An isoleucine juts from a helix among charged side chains, offering a small greasy foothold on an otherwise largely polar site. It belongs to the target, the cytochrome c oxidase copper chaperone.

Target sequence: SKMSSLSAASVETPAVTDGTEKKPLKPCCACPETKKVRDACIIEKGEDNCRDLIEAHKDCMRSLGFKV

Starting design, an 83-residue minibinder: NLEIVSDETLAMLERFHMRIMEKYASEEEQMRVRRFFRMLKASPDMQKARNTLLHIYRLVMSGGGTEEDARDILLLIAKRFMQ

Co-folded model of the target and the binder:
């Protein structure tokens, strides 16, 4: 079965004990994995051939609250 | 998929990219990119690098990326092609 929420009481549990996982302050630094893949694709194939990766990075950025 | 990027087109790309670098990049990063463009002007056979500059321009003009994205990608390719 699917679960939409694992815990309603503490949905914002910090990263274990370090608490070092914070949103980046700037769009340039958010979603580094999708950014890396998008940028590599653009460098190798051009933006027209990377539309899915461009949109995937935008989706990740939107999930963090950026307006892209 | 390589287009021939003329010296005239390269000059336009330099103006576009340097405007962005002046707005979003440090002095050190700006100097590095200026060196990169100087190298490209001296090496007309580096069409892969010239094409990547054109792709970055198109990314911004199409709305697929921001000017800060252009800065970041430009710094990556400058590093790649200048070692």
């Amino acid at each position: 079965s699917k679960m939409s929420s694992l815990s309603a009481a503490s949905v914002e549990t910090p990263a274990v004990t370090d608490g070092t996982e914070k949103k980046p302050l700037k769009p340039c630094c958010a979603c580094p994995e999708t950014k890396k893949v998008r940028d590599a694709c653009i460098i190798e194939k051009g933006e027209d051939n990377c539309r899915d990766l461009i949109e995937a990075h935008k989706d990740c950025m939107r999930s963090l609250g950026f307006k892209v | 998929n390589l287009e021939i990027v003329s010296d005239e087109t390269l000059a336009m790309l330099e103006r576009f990219h340097m405007r962005i670098m002046e707005k979003y990049a440090s002095e050190e990063e700006q100097m590095r990119v200026r060196r990169f463009f100087r190298m490209l002007k001296a090496s007309p056979d580096m069409q892969k690098a010239r094409n990547t500059l054109l792709h970055i321009y198109r990314l911004v003009m199409s709305g697929g990326g921001t000017e800060e994205d252009a800065r970041d990608i430009l710094l990556l390719i400058a590093k790649r092609f200048m070692q």

Every structure and outcome here comes from a computer prediction, with no binding measured.

At the start, binder Thr52 on helix 3 and Ile73 and Ile77 on helix 4 surround that isoleucine, target Ile43. Also on helix 4, binder Asp69, Asp72 and Arg80 form salt bridges with target Arg38, Lys35 and Glu44, respectively. Each round mutates the best design so far and is judged against it, and only improvements are carried forward.

Round 1. What does Asp69Leu + Arg71Lys do?

Prediction: Binding is expected to be severely impaired. Binder Asp69 pairs with target Arg38, whereas Arg71 only grazes target Cys28. Leucine cannot form that salt bridge, a plausible cause, but the mutations come together and the variant cannot be placed reliably on the target.

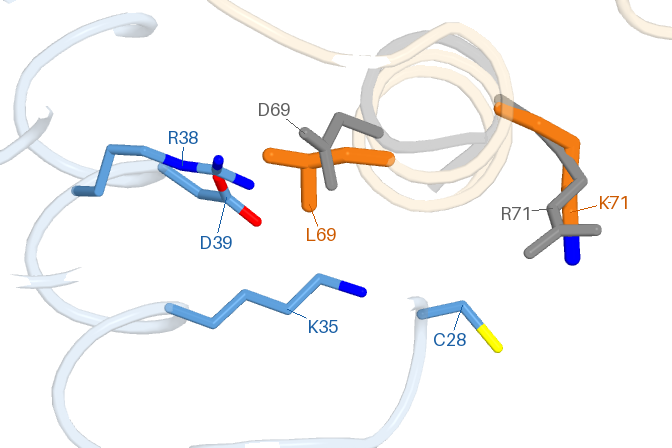
Asp69Leu + Arg71Lys laid onto the earlier pose, with old side chains gray, new ones orange and target Cys28, Lys35, Arg38 and Asp39 blue. Dashes in these pictures mark polar contacts in a single prediction; the text goes by what most predictions agree on, which may be fewer bonds.

Round 2. How does Asp69Glu + Ile73Leu fare?

Prediction: The pair is predicted to impair binding. Glutamate lengthens the acid facing target Arg38, and leucine reshapes the side chain lying against target Asp39 and Ile43. No dependable binding geometry emerges, suggesting that preserving charge and greasiness is not always enough.

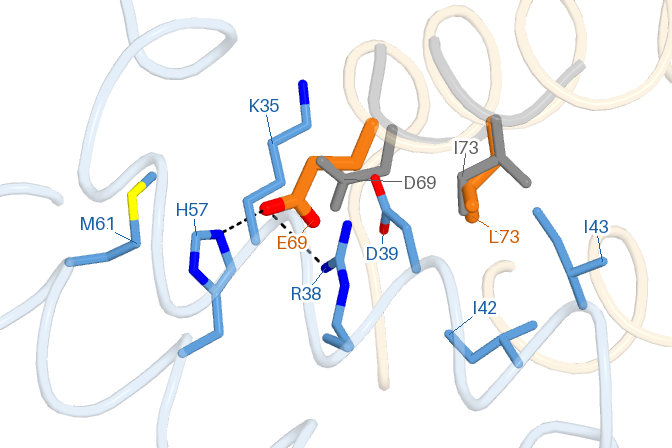
Asp69Glu + Ile73Leu near target Arg38, Asp39, Ile42 and Ile43.

Round 3. What follows from Thr52Val?

Prediction: Modelled binding improves, and Val52 is carried forward. Both side chains rest on target Ile43. Valine replaces threonine's hydroxyl with a methyl group, which probably suits this nonpolar neighbour better.

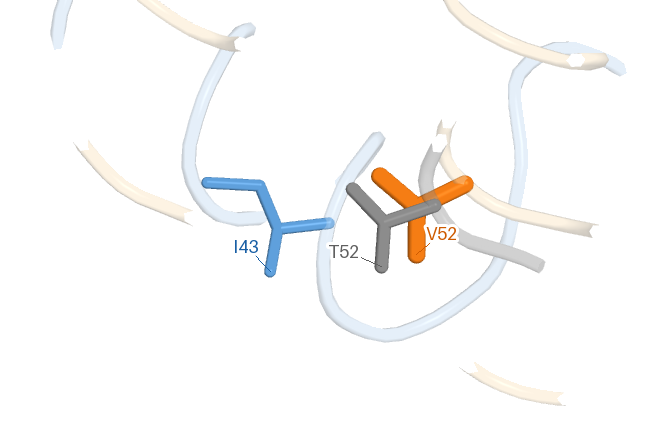
Thr52Val beside target Ile43.

Round 4. What is the effect of Gly64Asp?

Prediction: Computed binding is about the same, so the mutation is left behind. In the loop between binder helices 3 and 4, glycine's backbone hydrogen-bonds to target Arg38. Aspartate instead touches target Ile54 and pairs with target Lys58, which loses its hydrogen bond to the binder's Gly63 backbone. Gains and losses may cancel.

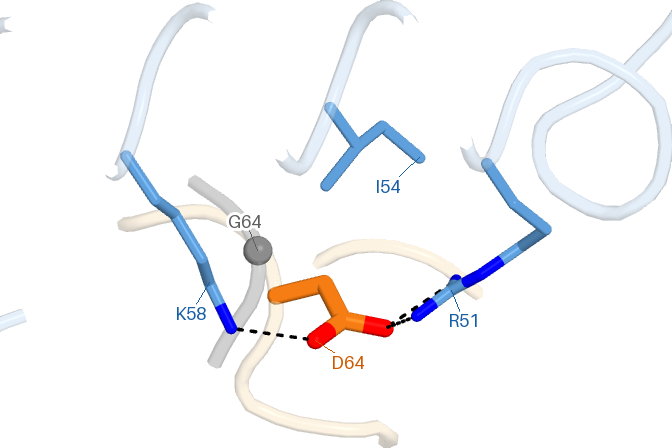
Gly64Asp with target Arg51, Ile54 and Lys58.

Round 5. What happens with Gly65Ile?

Prediction: Expected binding holds level. The loop glycine scarcely reaches target Arg38, while isoleucine lies against it. Binder Lys48 and Arg58 also gain contacts, yet these additions bring no clear benefit.

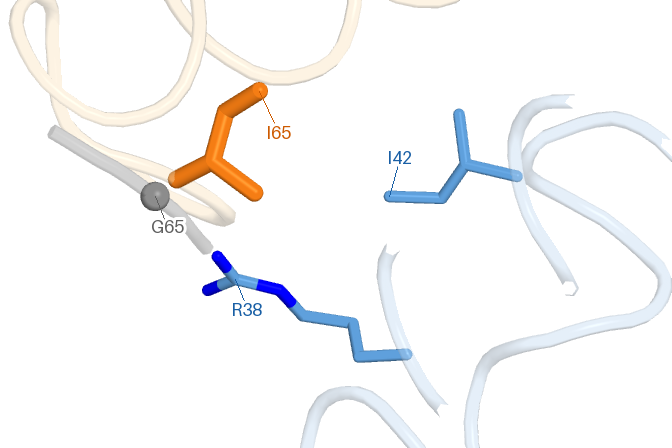
Gly65Ile near target Arg38 and Ile42.

Round 6. How does Gly64Asp + Ile77Thr compare?

Prediction: It is predicted to improve binding greatly, and both mutations are kept. Binder Asp64 trades glycine's backbone bond for salt bridges to target Arg51 and Lys58 and contact with target Ile54. The smaller Thr77 largely withdraws from target Ile43, which binder Arg80 now touches, while binder His55 and Arg58 engage target Glu47. Since Gly64Asp alone changes little, Ile77Thr matters, either by itself or perhaps by letting the loop settle between the two positive charges.

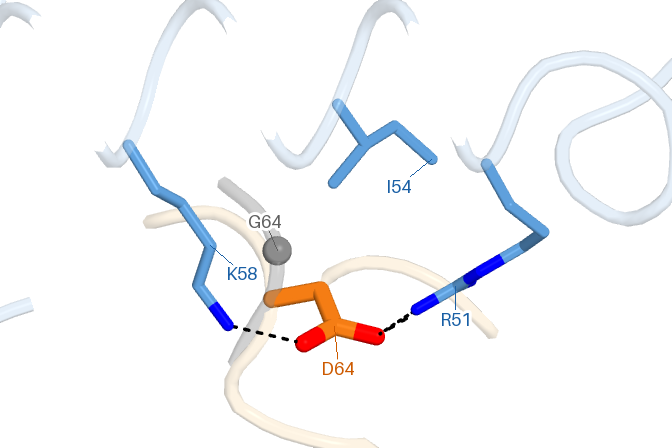
Gly64Asp among target Arg51, Ile54 and Lys58.

Round 7. What does His55Ser + Leu76Val do?

Prediction: Modelled binding hardly moves. Serine retains histidine's hydrogen bond to target Glu47, and valine, like leucine, reaches target Ile43 from helix 4. The smaller side chains apparently do much the same jobs.

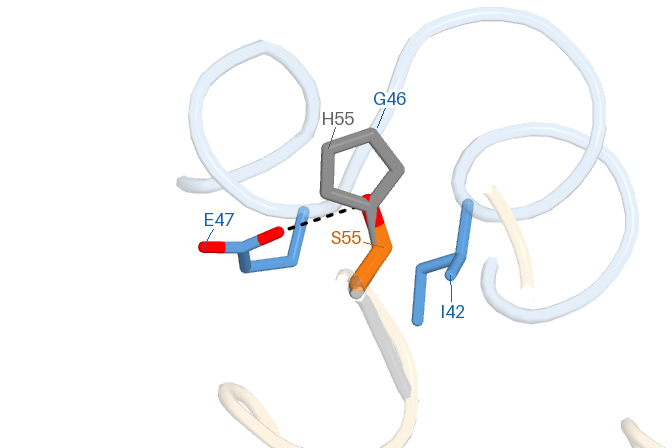
His55Ser with target Ile42, Gly46 and Glu47.

Round 8. What comes of Arg80Phe?

Prediction: This mutation is predicted to impair binding sharply. Arginine lies along target Ile43 and pairs with target Glu44, whereas phenylalanine makes no lasting contact. A rigid, uncharged ring seems a poor substitute for a flexible chain with a positive tip.

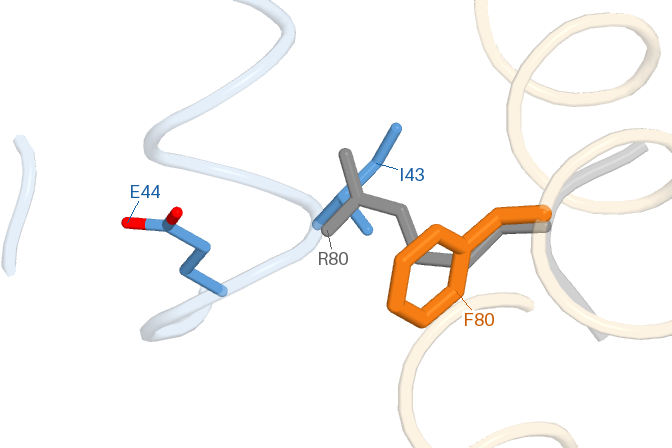
Arg80Phe near target Ile43 and Glu44.

Round 9. How does Asp64Asn + Leu76Lys fare?

Prediction: Computed binding is heavily impaired. Neutral Asn64 still touches target Ile54, but a hydrogen bond to target Lys58 replaces its salt bridges. Lys76 abandons target Ile43 to pair with target Asp39, and binder His55 and Arg58 lose contacts with target Glu47. Lost charge pairing, lost nonpolar packing or both could be responsible.

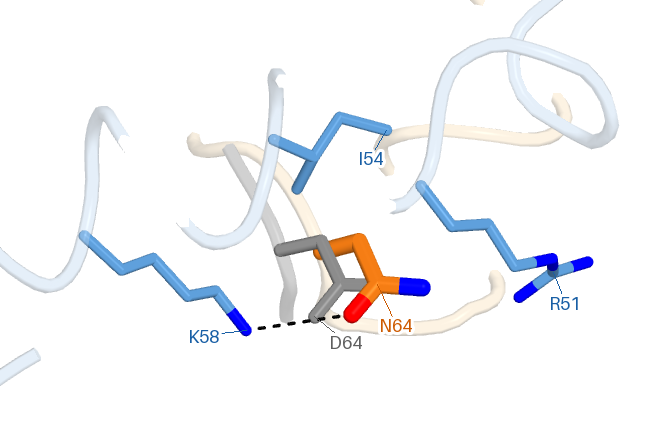
Asp64Asn with target Arg51, Ile54 and Lys58.

Round 10. What about Gly63Trp + Asp64Val?

Prediction: The pair is expected to impair binding greatly. Valine removes the charge facing target Arg51 and Lys58, and tryptophan adds bulk where glycine only brushes that lysine. Either could disrupt the loop's fit, but the variant's placement is too uncertain to tell.

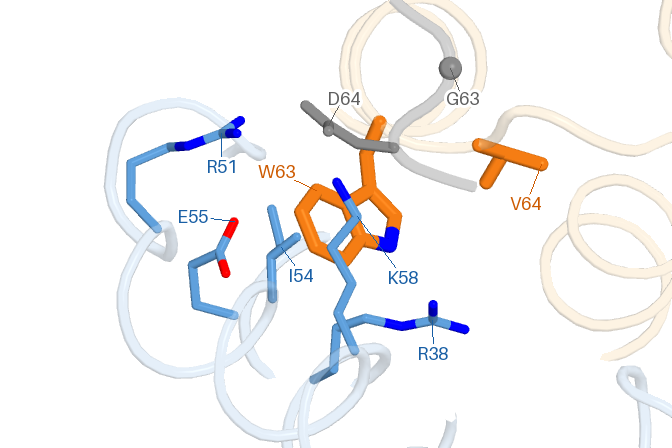
Gly63Trp + Asp64Val laid onto the earlier pose, near target Arg38, Arg51, Ile54 and Lys58.

Round 11. What follows from Glu22Lys + His55Ser?

Prediction: Predicted binding improves, making this the best design so far. Ser55 nestles against target Gly46 and Glu47, without histidine's hydrogen bond to the latter. Binder position 22, on helix 1, has no persistent target contact before or after. The contacts do not explain the gain, and neither mutation is tested alone.

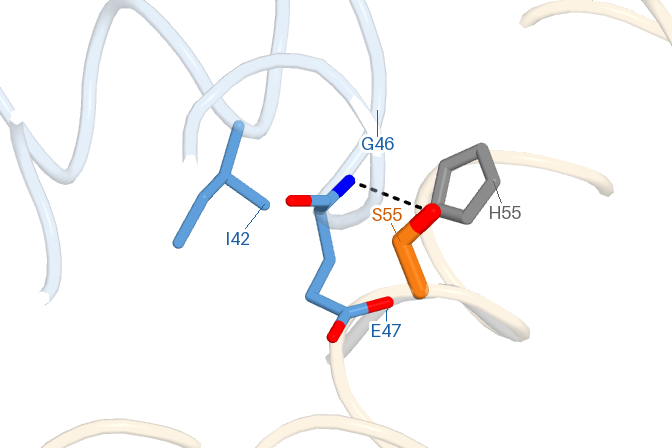
His55Ser beside target Ile42, Gly46 and Glu47.

Round 12. What is the effect of Lys48Arg + Asp69Gly?

Prediction: Together they are predicted to impair binding. Position 48, on binder helix 3, only skims target Glu44 with either side chain. Gly69 gives up the salt bridge to target Arg38 and may also loosen helix 4, making it the likelier cause.

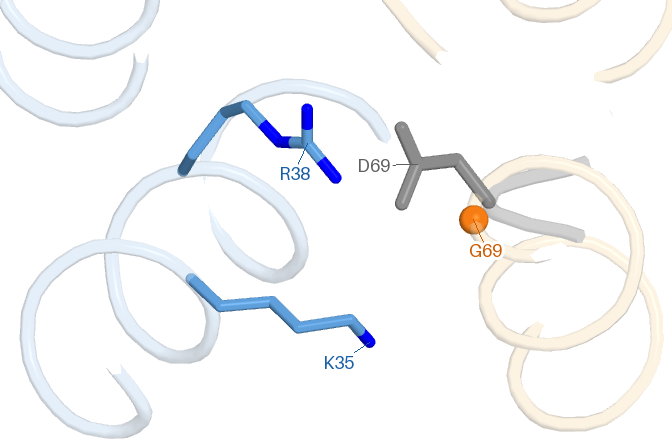
Asp69Gly near target Lys35 and Arg38.

Round 13. How does Ser55Tyr + Ile73Leu compare?

Prediction: Expected binding is essentially unchanged. Tyrosine contacts target Ile42 in place of Gly46 while still touching Glu47, and leucine keeps isoleucine's partners, target Asp39 and Ile43. The binder shifts: its Val52 moves from target Ile43 to Ile42, its Leu59 leaves target Ile42 and Ile54, and its Lys48 and Thr66 gain contacts. The exchange appears roughly even.

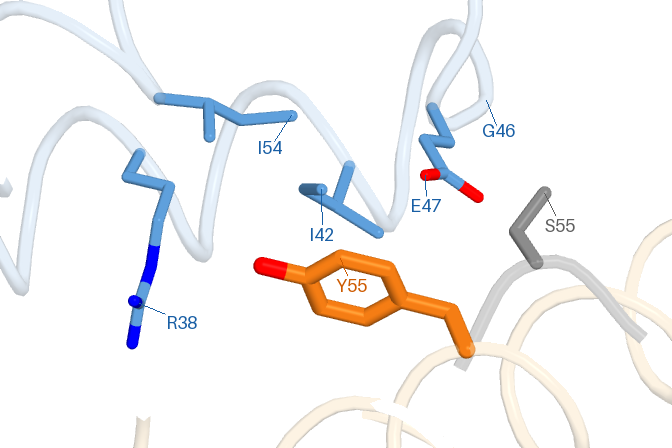
Ser55Tyr with target Ile42, Gly46, Glu47 and Ile54.

Round 14. What happens with Arg80Lys?

Prediction: Computed binding stays about level. Lysine loses arginine's contact with target Ile43 but preserves the salt bridge to target Glu44. Set beside the phenylalanine result, this suggests that charge is the main requirement here.

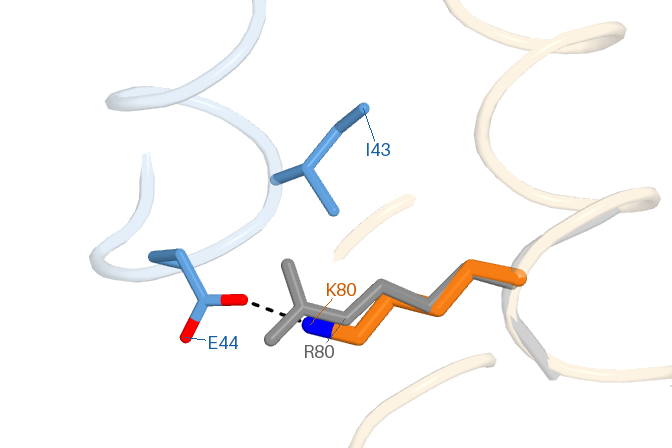
Arg80Lys beside target Ile43 and Glu44.

Round 15. What comes of Lys48His + Ser55Tyr?

Prediction: Modelled binding is badly impaired. Unlike the loosely engaged lysine, His48 hydrogen-bonds to the backbone of target Ile43 and touches target Lys45. Tyr55 again swaps target Gly46 for Ile42. The binder shifts and gains contacts through Thr66 and Asp69, but its Leu59 leaves target Ile42 and Ile54, and its Asp64 loses target Arg51. Since round 13 tolerates tyrosine, His48 or the combination is suspect, possibly through that broken salt bridge.

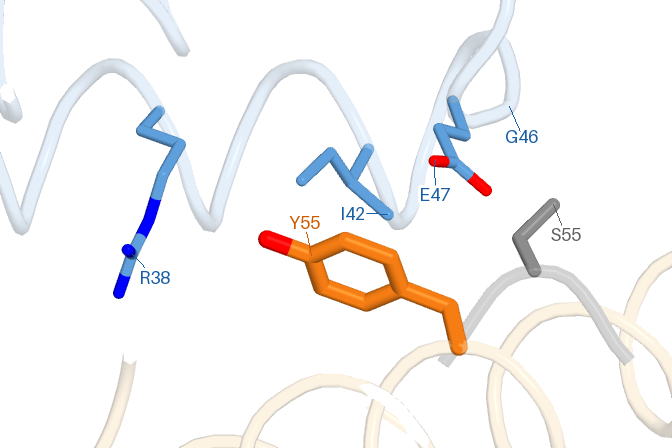
Ser55Tyr near target Arg38, Ile42, Gly46 and Glu47.

Round 16. What does Arg71Lys + Arg80Lys do?

Prediction: Binding is predicted to remain much the same. Lys71 loses only a glancing contact with target Cys28. Lys80 again leaves target Ile43 but pairs with target Glu44, consistent with charge mattering most there.

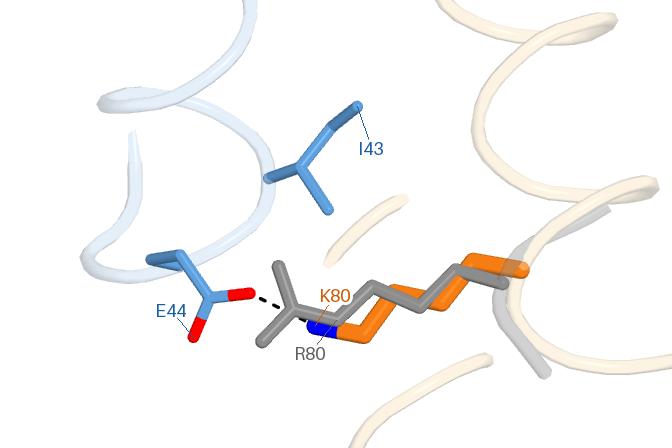
Arg80Lys with target Ile43 and Glu44.

The overall best design comes from round 11 and carries Glu22Lys + Thr52Val + His55Ser + Gly64Asp + Ile77Thr. It is predicted to bind far better than the start, with a confidently modelled interface.

Final sequence: NLEIVSDETLAMLERFHMRIMKKYASEEEQMRVRRFFRMLKASPDMQKARNVLLSIYRLVMSGDGTEEDARDILLLTAKRFMQ

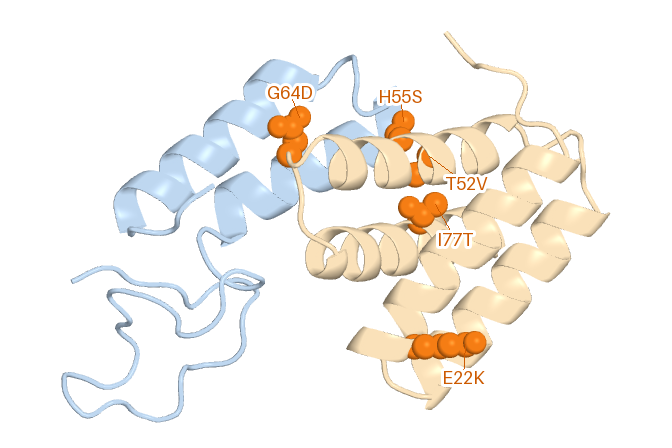
The final complex, with the target pale blue, the binder pale orange and side chains that differ from the start as orange spheres.

For this target, the predictions favor a nonpolar centre bordered by matched charges. Binder Val52, Ile73 and Leu76 cover target Ile43, while binder Leu59 covers target Ile42 and Ile54. Around them, the favored binder offers Asp64 to target Arg51 and Lys58, Asp69 to target Arg38, and arginine or lysine at position 80 to target Glu44. Binder Asp72 pairs with target Lys35 but, like Leu59, is never varied. Threonine is favored at binder position 77 alongside Asp64, and serine fits at 55, where both tyrosine variants shift the binder.

The predictions disfavor variants that remove the charge at binder positions 64, 69 or 80. Lengthening Asp69, putting lysine at 76 and combining His48 with Tyr55 also look best avoided, although that evidence comes only from paired mutations.